The binder covered a surface of an SseB family protein from Phascolarctobacterium succinatutens in which a leucine-rich loop, neighboring strands, and a helix with its following loop presented hydrophobic side chains among polar and charged ones.

Target sequence: MLHPSTDIIMNAQQFFAADQSEANLVKLLHAVSVMLQEGAEVLIPTAADAPEGQLLLQTQTTESGLEYMTAYSSKEAYEQGEPCNVISRPLVNYFEAILQMDGIAGIIFNPA

Starting nanobody (VHH) sequence: EVQLVESGGGLVQAGGSLRLSCVASGITVLGFVVAWYRQPPGNERDWVATIGRGRTNYADSVKGRFTVSRDNAKNTLYLQMNSLEPEDTATYYCWDIFNDIWGQGTLVTVSS

Co-folded model of the target and the binder:
């Protein structure tokens, strides 16, 4: 079910899911770029089994063995996902940290 | 609620060594990414080194002379500075990239 949203990532993902063209991929990449430039925050899932005094960020591993970090692009996106604890941080800070992590292939926005 | 405190700065002669510490308090992200920056008197902050998960990077001006390391049990990062030169004179800061938190800085003065 589609509905309009102020979440530019969710909107771009809906277009790309309906039509996986290069143009719709560029729209998704543009939406990410806008979030980075505006200092937009994302909701980052945390794992319940973290060591005392620490947060452990959730990852997803694909069937090919690639490990990805995850994020929800908005509260609306988070509310549509599986229940989990989250923290909020600027996407740019999350990207910069991920670039320093061996074994992480990227970010999955709005994981199912 | 995360706080970073740098220490170990001081006056040292050119060619000497100094070890800086960055102690984190509060809830940290497991395997968190921290960068060392320095601000020479009257100048902007310059990147020095970054320690992440399985990865370390250094500015060209410090490669081979500076080493970053981590003691997770103490939530402490170290910057070992060897073969110090007068141009290394600066206030040194640690930055928790993910949390976007800076320490207060520690002054290093290298005399010729």
């Amino acid at each position: 079910m589609l509905h309009p949203s102020t979440d530019i990532i969710m909107n771009a993902q809906q277009f790309f899911a309906a039509d996986q063209s290069e143009a719709n991929l560029v729209k998704l990449l543009h939406a990410v770029s806008v979030m980075l430039q505006e200092g937009a925050e994302v909701l980052i899932p945390t794992a319940a089994d973290a060591p005392e005094g620490q947060l452990l960020l959730q990852t997803q591993t694909t069937e090919s063995g690639l490990e990805y970090m995850t994020a929800y692009s908005s509260k609306e996106a988070y509310e549509q996902g599986e229940p989990c604890n989250v923290i909020s941080r600027p996407l740019v800070n999350y990207f910069e940290a991920i670039l320093q992590m061996d074994g992480i292939a990227g970010i999955i926005f709005n994981p199912a | 609620e995360v706080q970073l405190v740098e220490s170990g700065g001081g006056l040292v002669q050119a060619g000497g060594s100094l070890r800086l510490s960055c102690v984190a308090s509060g809830i940290t992200v497991l395997g968190f990414v921290v960068a060392w920056y320095r601000q020479p008197p009257g100048n902007e902050r310059d990147w020095v080194a970054t320690i992440g998960r399985g990865r370390t990077n250094y500015a060209d001006s410090v490669k081979g002379r500076f080493t970053v390391s981590r003691d997770n049990a103490k939530n402490t990062l170290y910057l070992q500075m060897n073969s110090l030169e007068p141009e290394d004179t600066a206030t040194y800061y640690c930055w928790d990239i993910f949390n976007d938190i800076w320490g207060q800085g520690t002054l290093v003065t290298v005399s010729s």

All structures and binding effects described here were computed rather than measured. Numbering is sequential along each chain and follows no antibody scheme.

Initially, the binder's CDR1 lay along target Gly53 to Leu55, and CDR2 reached target Glu67, Gln100 and Asp102. In CDR3, Phe98 sat among target Ile44, Leu57, Ile87, Arg89 and Tyr94. A script generated each candidate by mutating the best design so far.

## Candidate 1

In the prediction, L30Q/R55H/F98R/D100W appeared to compromise binding. No reliable complex emerged, and the starting design was kept. Placing a charge in the largely hydrophobic site of binder Phe98 may have been costly, as may replacing binder Arg55, which had formed a salt bridge with target Asp102.

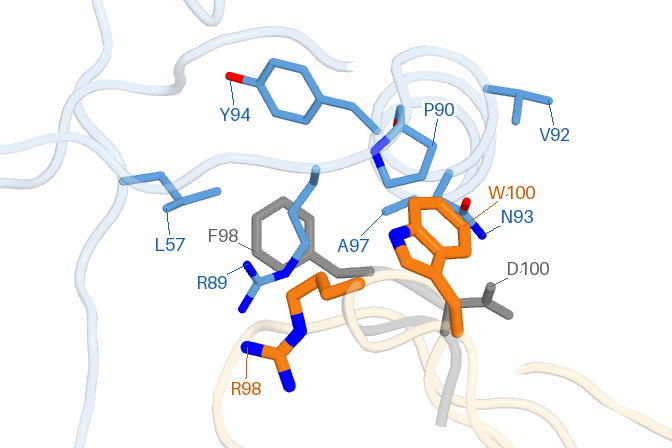
F98R/D100W overlaid on the earlier pose near target Leu57, Arg89 and Asn93, with old side chains gray, new ones orange and target residues blue. Here and below, any dashes link polar atoms that lie close in one sampled model; the description keeps to bonds found in a majority of the models.

## Candidate 2

The F32D/F98L variant was predicted to bind far more strongly. In CDR1, Phe32 had lacked a stable contact, whereas Asp32 lay against target Leu56 and Leu57 and hydrogen-bonded to the Leu57 backbone. The smaller binder Leu98 still touched target Leu57 and Tyr94 and added a backbone hydrogen bond to Arg89.

The binder shifted, giving up its Ile27 contacts while framework Tyr37 and Trp47 gained hydrogen bonds to target Gln100. Either mutation could have enabled this seating, and both were carried forward.

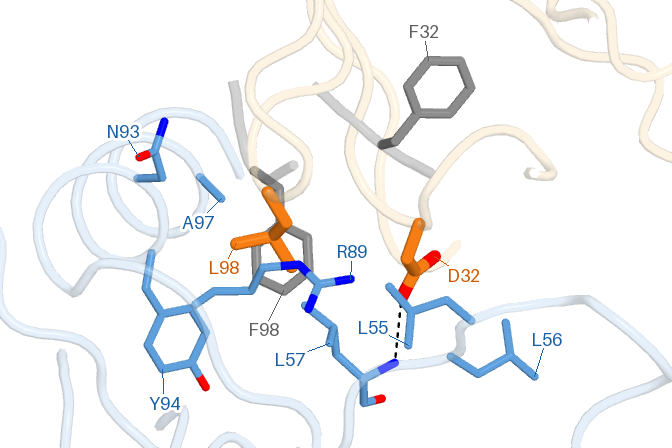
F32D/F98L near target Leu56, Leu57, Arg89 and Tyr94.

## Candidate 3

The computed effect of V29R/L98W on binding was strongly unfavorable, with no dependable pose. Binder Val29 had touched target Gly53, and binder Leu98 had rested on target Leu57 and Tyr94. Both replacements were bulkier and may have crowded those sites.

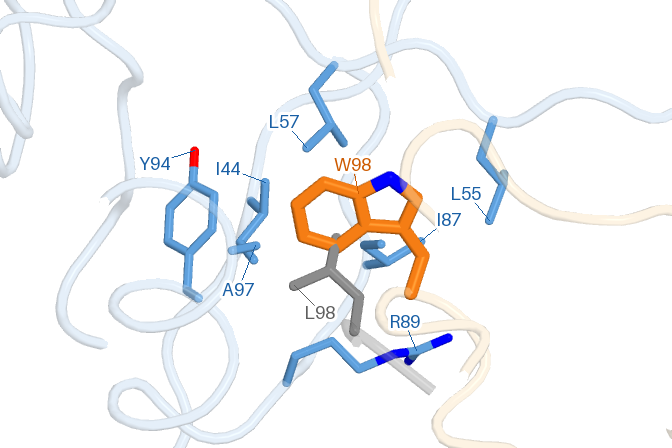
L98W among target Leu57, Ile87, Arg89 and Tyr94.

## Candidate 4

In the modelled complex, V29L/D100S greatly reduced affinity. Binder Leu29 kept the contact with target Gly53 and added Gln54, while Ser100 in CDR3 only grazed target Asn93, against which aspartate had packed. These small differences did not explain so large a loss.

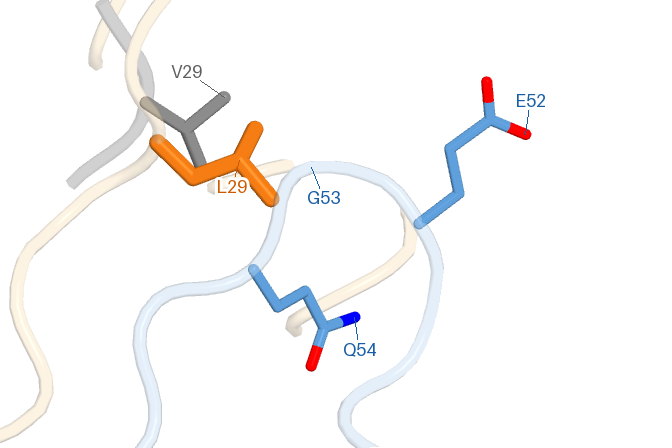
V29L beside target Glu52, Gly53 and Gln54.

## Candidate 5

D32V/T50S/T56Y/N99W appeared to compromise predicted binding severely. Binder Val32 could not reproduce aspartate's hydrogen bond to the target Leu57 backbone. The pose moved, and target Gln100 lost its hydrogen bonds with binder positions 37, 47 and 50. New packing by binder Trp99 on target Leu55 and Arg89 apparently did not compensate.

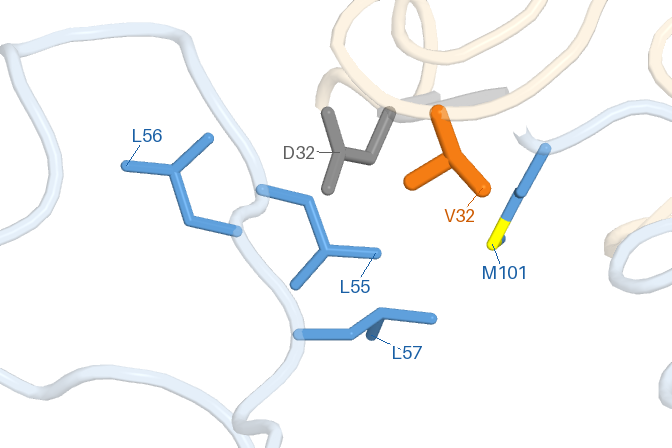
D32V near target Leu55, Leu56 and Leu57.

## Candidate 6

The N57H/W95M variant was expected to bind far less strongly. In CDR2, His57 hydrogen-bonded to target Asp102, replacing asparagine's bond to the target Gln100 backbone. In CDR3, Met95 lost the packing that tryptophan's broad ring had provided against target Glu96. Either change could have been responsible.

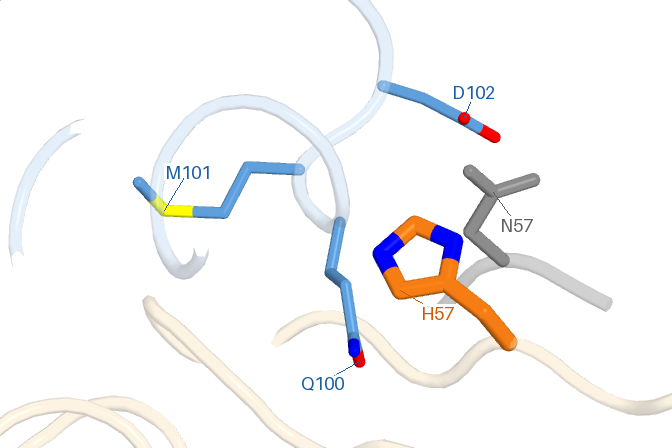
N57H beside target Gln100, Met101 and Asp102.

## Candidate 7

For V29A/G52N/N57S/N99A, the predicted binding effect was very unfavorable, and the binder could not be placed reliably. Its Asn57 and Asn99 had hydrogen-bonded to the target's Gln100 backbone and Arg89, respectively, so shortening both may have removed polar anchors from CDR2 and CDR3 together.

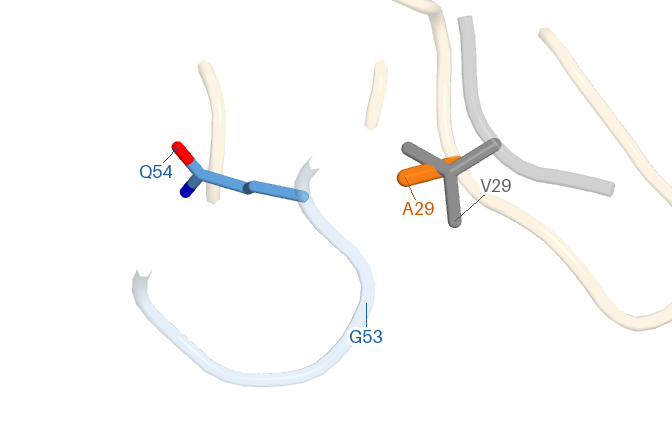
V29A next to target Gly53 and Gln54.

## Candidate 8

As modelled, T50Q/L98F was a strongly affinity-reducing change that left the pose uncertain. The longer glutamine may have disrupted the hydrogen bond between Thr50 in CDR2 and target Gln100. Binder Phe98, although accommodated in the starting design, may not have suited the shifted arrangement.

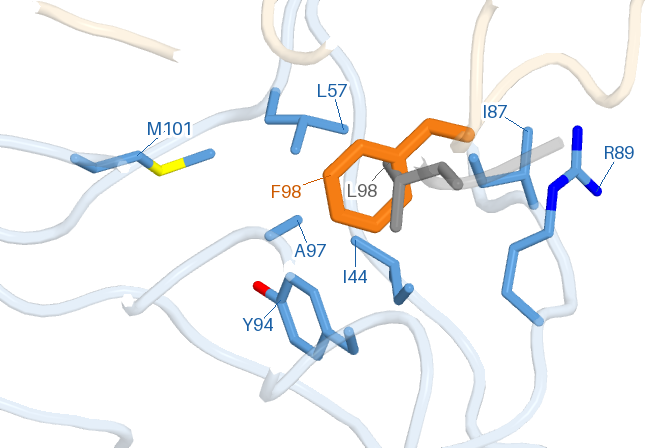
L98F among target Ile44, Leu57, Ile87 and Tyr94.

## Candidate 9

By computation, R55K/D100S appeared to weaken binding greatly. Binder Lys55 preserved the salt bridge to target Glu67 but lacked arginine's hydrogen bond to the target Asp102 backbone, suggesting that charge alone was insufficient. However, binder Ser100 again made little contact with target Asn93 and could also have contributed.

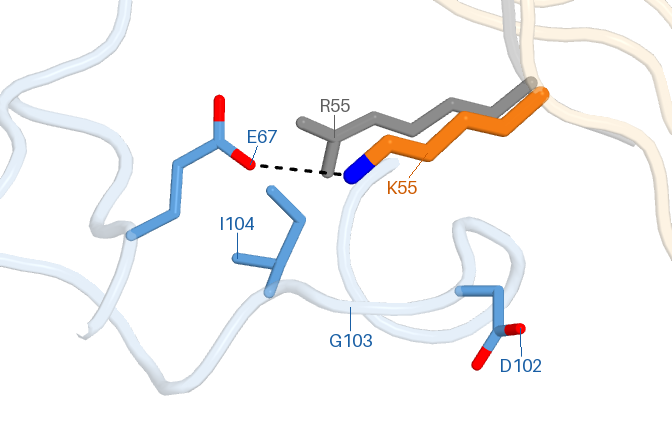
R55K near target Glu67, Asp102 and Ile104.

## Candidate 10

The D32F/R53G variant was predicted to bind less strongly. Binder Phe32 packed broadly against target Leu55, Leu56, Leu57 and Met101, but both mutations removed hydrogen bonds to the Leu57 backbone. Gly53 in CDR2 also gave up arginine's bonds to target Thr59 and Glu67. Extra hydrophobic contact seemingly fell short of replacing these interactions.

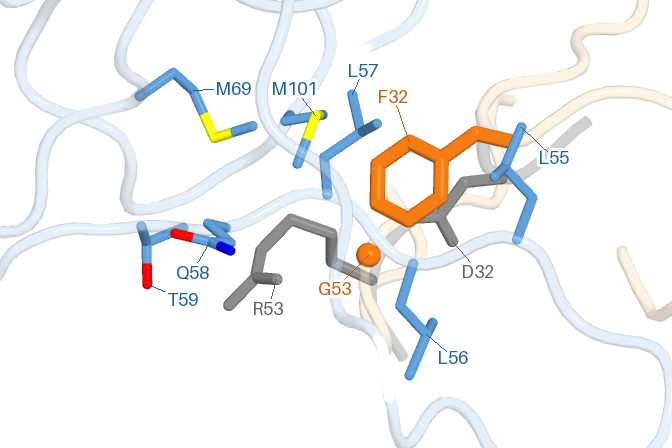
D32F/R53G near target Leu55, Leu57, Thr59 and Met101.

## Candidate 11

The modelled effect of V33L/A35P/T50L/L98F on binding was highly unfavorable, and no trustworthy pose resulted. Binder Val33 had fitted against target Ala97 and Met101, and binder Thr50 had hydrogen-bonded to target Gln100. Leucines may have overfilled this region, while proline could have distorted the binder's backbone.

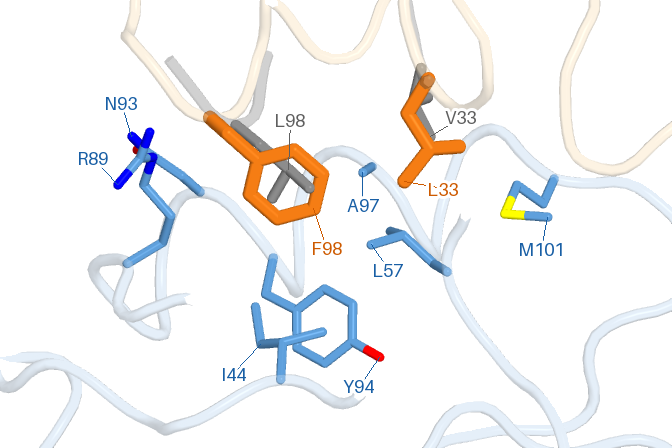
V33L/L98F near target Leu57, Tyr94, Ala97 and Met101.

## Candidate 12

V33A/R53S/R55S/L98F sharply reduced computed affinity, leaving the complex unresolved. Both binder arginines had formed salt bridges with target Glu67, which neutral serines could not retain. This was a plausible cause, though inseparable from the size changes at binder positions 33 and 98.

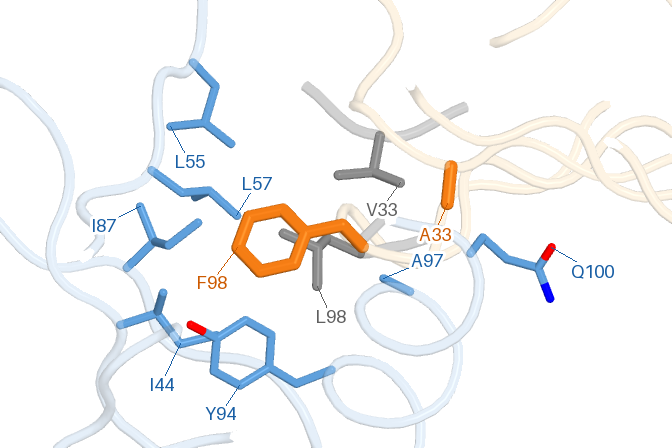
V33A/L98F near target Leu57, Tyr94, Ala97 and Gln100.

## Candidate 13

In the prediction, R55Y/L98K appeared to impair binding severely, and no convincing pose was found. Tyrosine removed the charge that had paired binder Arg55 with target Glu67. Lysine introduced one where binder Leu98 had met target Leu57 and Tyr94, probably a costly place to shed water.

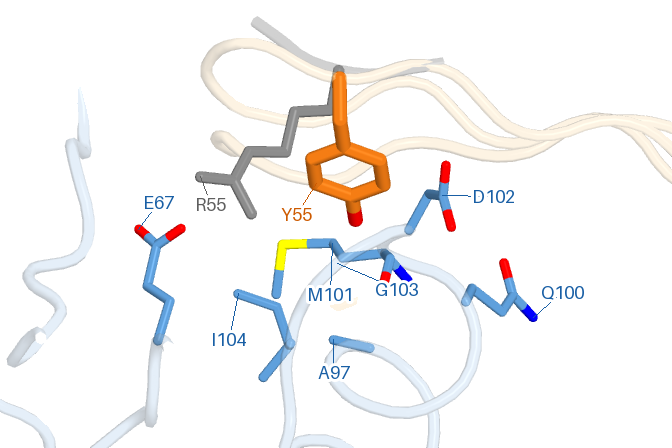
R55Y overlaid on the earlier pose near target Glu67, Asp102 and Ile104.

## Candidate 14

The R55K/N57G/I97V/N99L variant was expected to bind less strongly. Binder Lys55 again held target Glu67 without arginine's bond to the Asp102 backbone, and the shorter binder Val97 kept target Ala97 but lost Asn93 and Glu96. Binder Gly57 and Leu99 made backbone hydrogen bonds to target Gln100 and Arg89, respectively, perhaps limiting the damage.

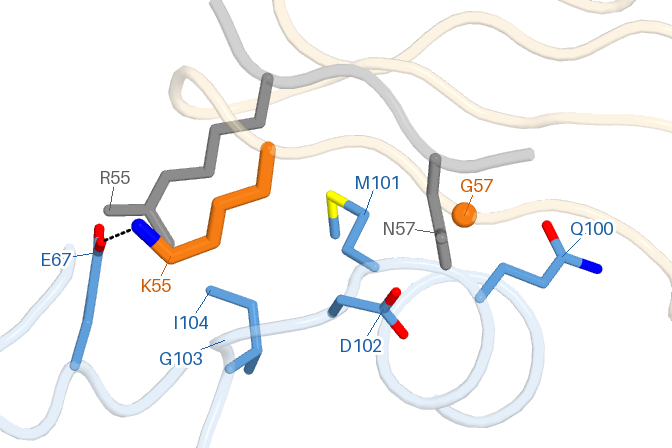
R55K/N57G near target Glu67, Gln100 and Asp102.

## Candidate 15

For V29H/A35H/T50Y/I97L, the computed binding effect was strongly unfavorable, with no reliable placement. Binder Ala35 and Thr50 had faced target Gln100, and binder Ile97 had packed against target Glu96 and Ala97. Rings in place of the small residues may have obstructed the approach to this helix.

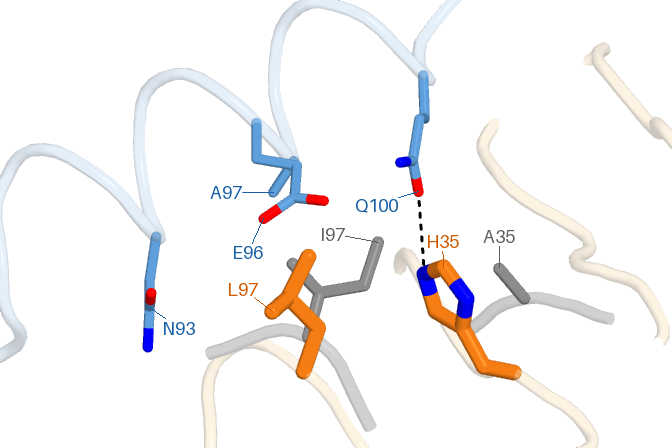
A35H/I97L beside target Asn93, Glu96, Ala97 and Gln100.

## Candidate 16

As modelled, A35L/R53Y greatly lowered affinity and gave no settled pose. Tyrosine could not reproduce the salt bridge from binder Arg53 to target Glu67. Binder Ala35 had only brushed target Gln100, but there may have been too little room for leucine.

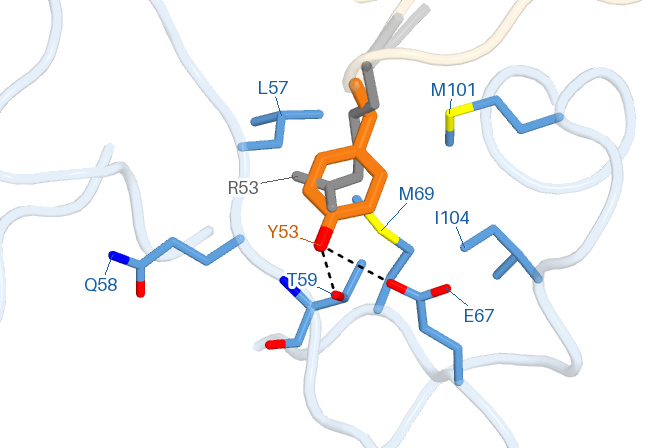
R53Y near target Leu57, Thr59, Glu67 and Met101.

## Candidate 17

L30G/G31L/R53A/D100N appeared to boost predicted binding. Binder Ala53 surrendered arginine's polar bonds to target Leu57, Thr59 and Glu67, retaining only packing on Met101. Meanwhile, binder Arg55 gained contact with target Met101 and Ile104, and binder Val29 moved from target Gly53 to Leu55.

Binder Gly30, Leu31 and Asn100 scarcely reached the target, so the benefit may have come indirectly, through hydrophobic packing by neighboring residues. No mutation could be credited alone, and all were carried forward into the best design so far.

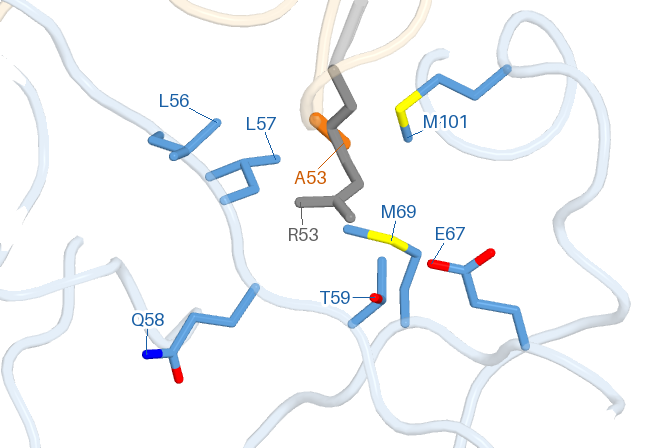
R53A near target Leu57, Thr59, Glu67 and Met101.

## Candidate 18

The N57L/N99Y variant was predicted to bind far less strongly than candidate 17. The new leucine touched target Met101 and Asp102, and the tyrosine lay against target Arg89, but the asparagines' hydrogen bonds to the target's Gln100 backbone and Arg89 disappeared. Packing seemed a poor substitute at these polar sites.

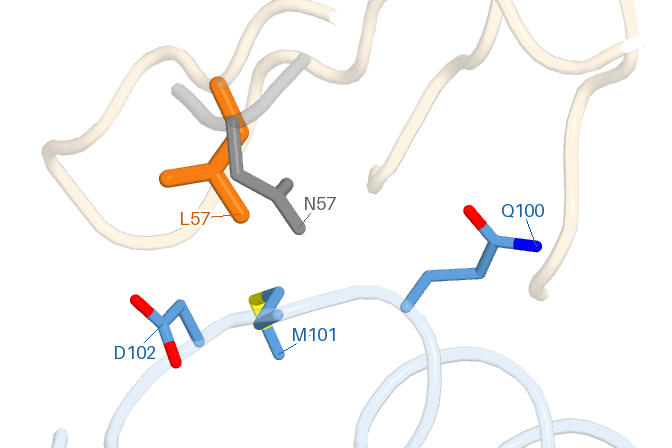
N57L beside target Gln100, Met101 and Asp102.

## Candidate 19

The computed effect of G30L/L31G/D32F/L98F on binding was very unfavorable, and the pose was indeterminate. These mutations restored starting residues while keeping binder Ala53 and Asn100. Binder Asp32 and Leu98 had both contacted target Leu57, where a pair of phenyl rings may have fitted poorly.

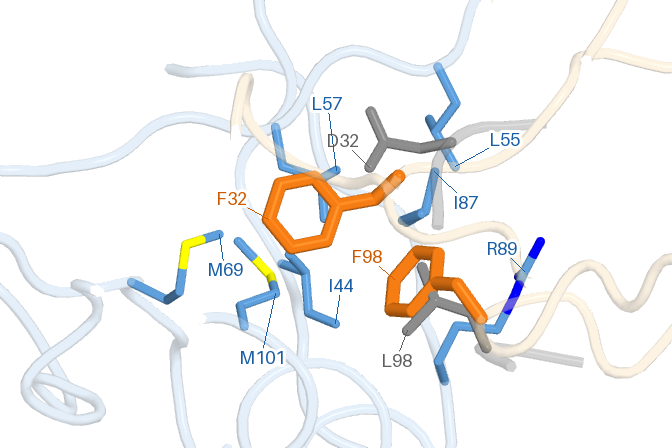
D32F/L98F near target Leu55, Leu57, Arg89 and Met101.

## Final design and target preferences

Candidate 17 was the best overall, with predicted binding far better than that of the starting design. It carried L30G/G31L/F32D/R53A/F98L/D100N.

Final sequence: EVQLVESGGGLVQAGGSLRLSCVASGITVGLDVVAWYRQPPGNERDWVATIGAGRTNYADSVKGRFTVSRDNAKNTLYLQMNSLEPEDTATYYCWDILNNIWGQGTLVTVSS

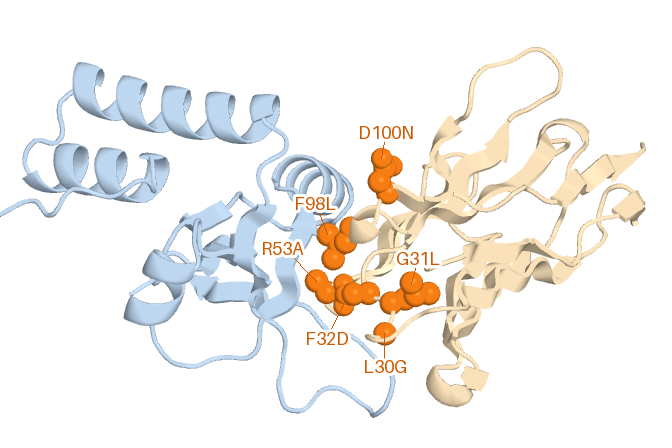
The whole final complex, with the target pale blue, the binder pale orange and side chains that differ from the start as orange spheres.

The predictions favored modestly sized side chains against the target's hydrophobic surface: binder Leu98 on target Leu57 and Tyr94, Val29 and Asp32 along the target's leucine-rich loop, and Val33 and Ala53 on target Met101. Binder Trp95 and Ile97 covered the target helix around Glu96.

They also favored specific polar partners. Target Gln100 hydrogen-bonded with binder Tyr37, Trp47 and Thr50 and, through its backbone, with binder Asn57. Binder Arg55 linked target Glu67 to the Asp102 backbone, and binder Asn99 engaged target Arg89. The salt bridge from binder Arg53 was dispensable in the final combination.

Because mutations always came in groups, individual preferences remained inferences. Within that limit, the predictions favored avoiding aromatic or positively charged residues at binder position 98, added bulk at 35 and 50, serine at 100, and replacement of the hydrogen-bonding side chains at 55, 57 and 99.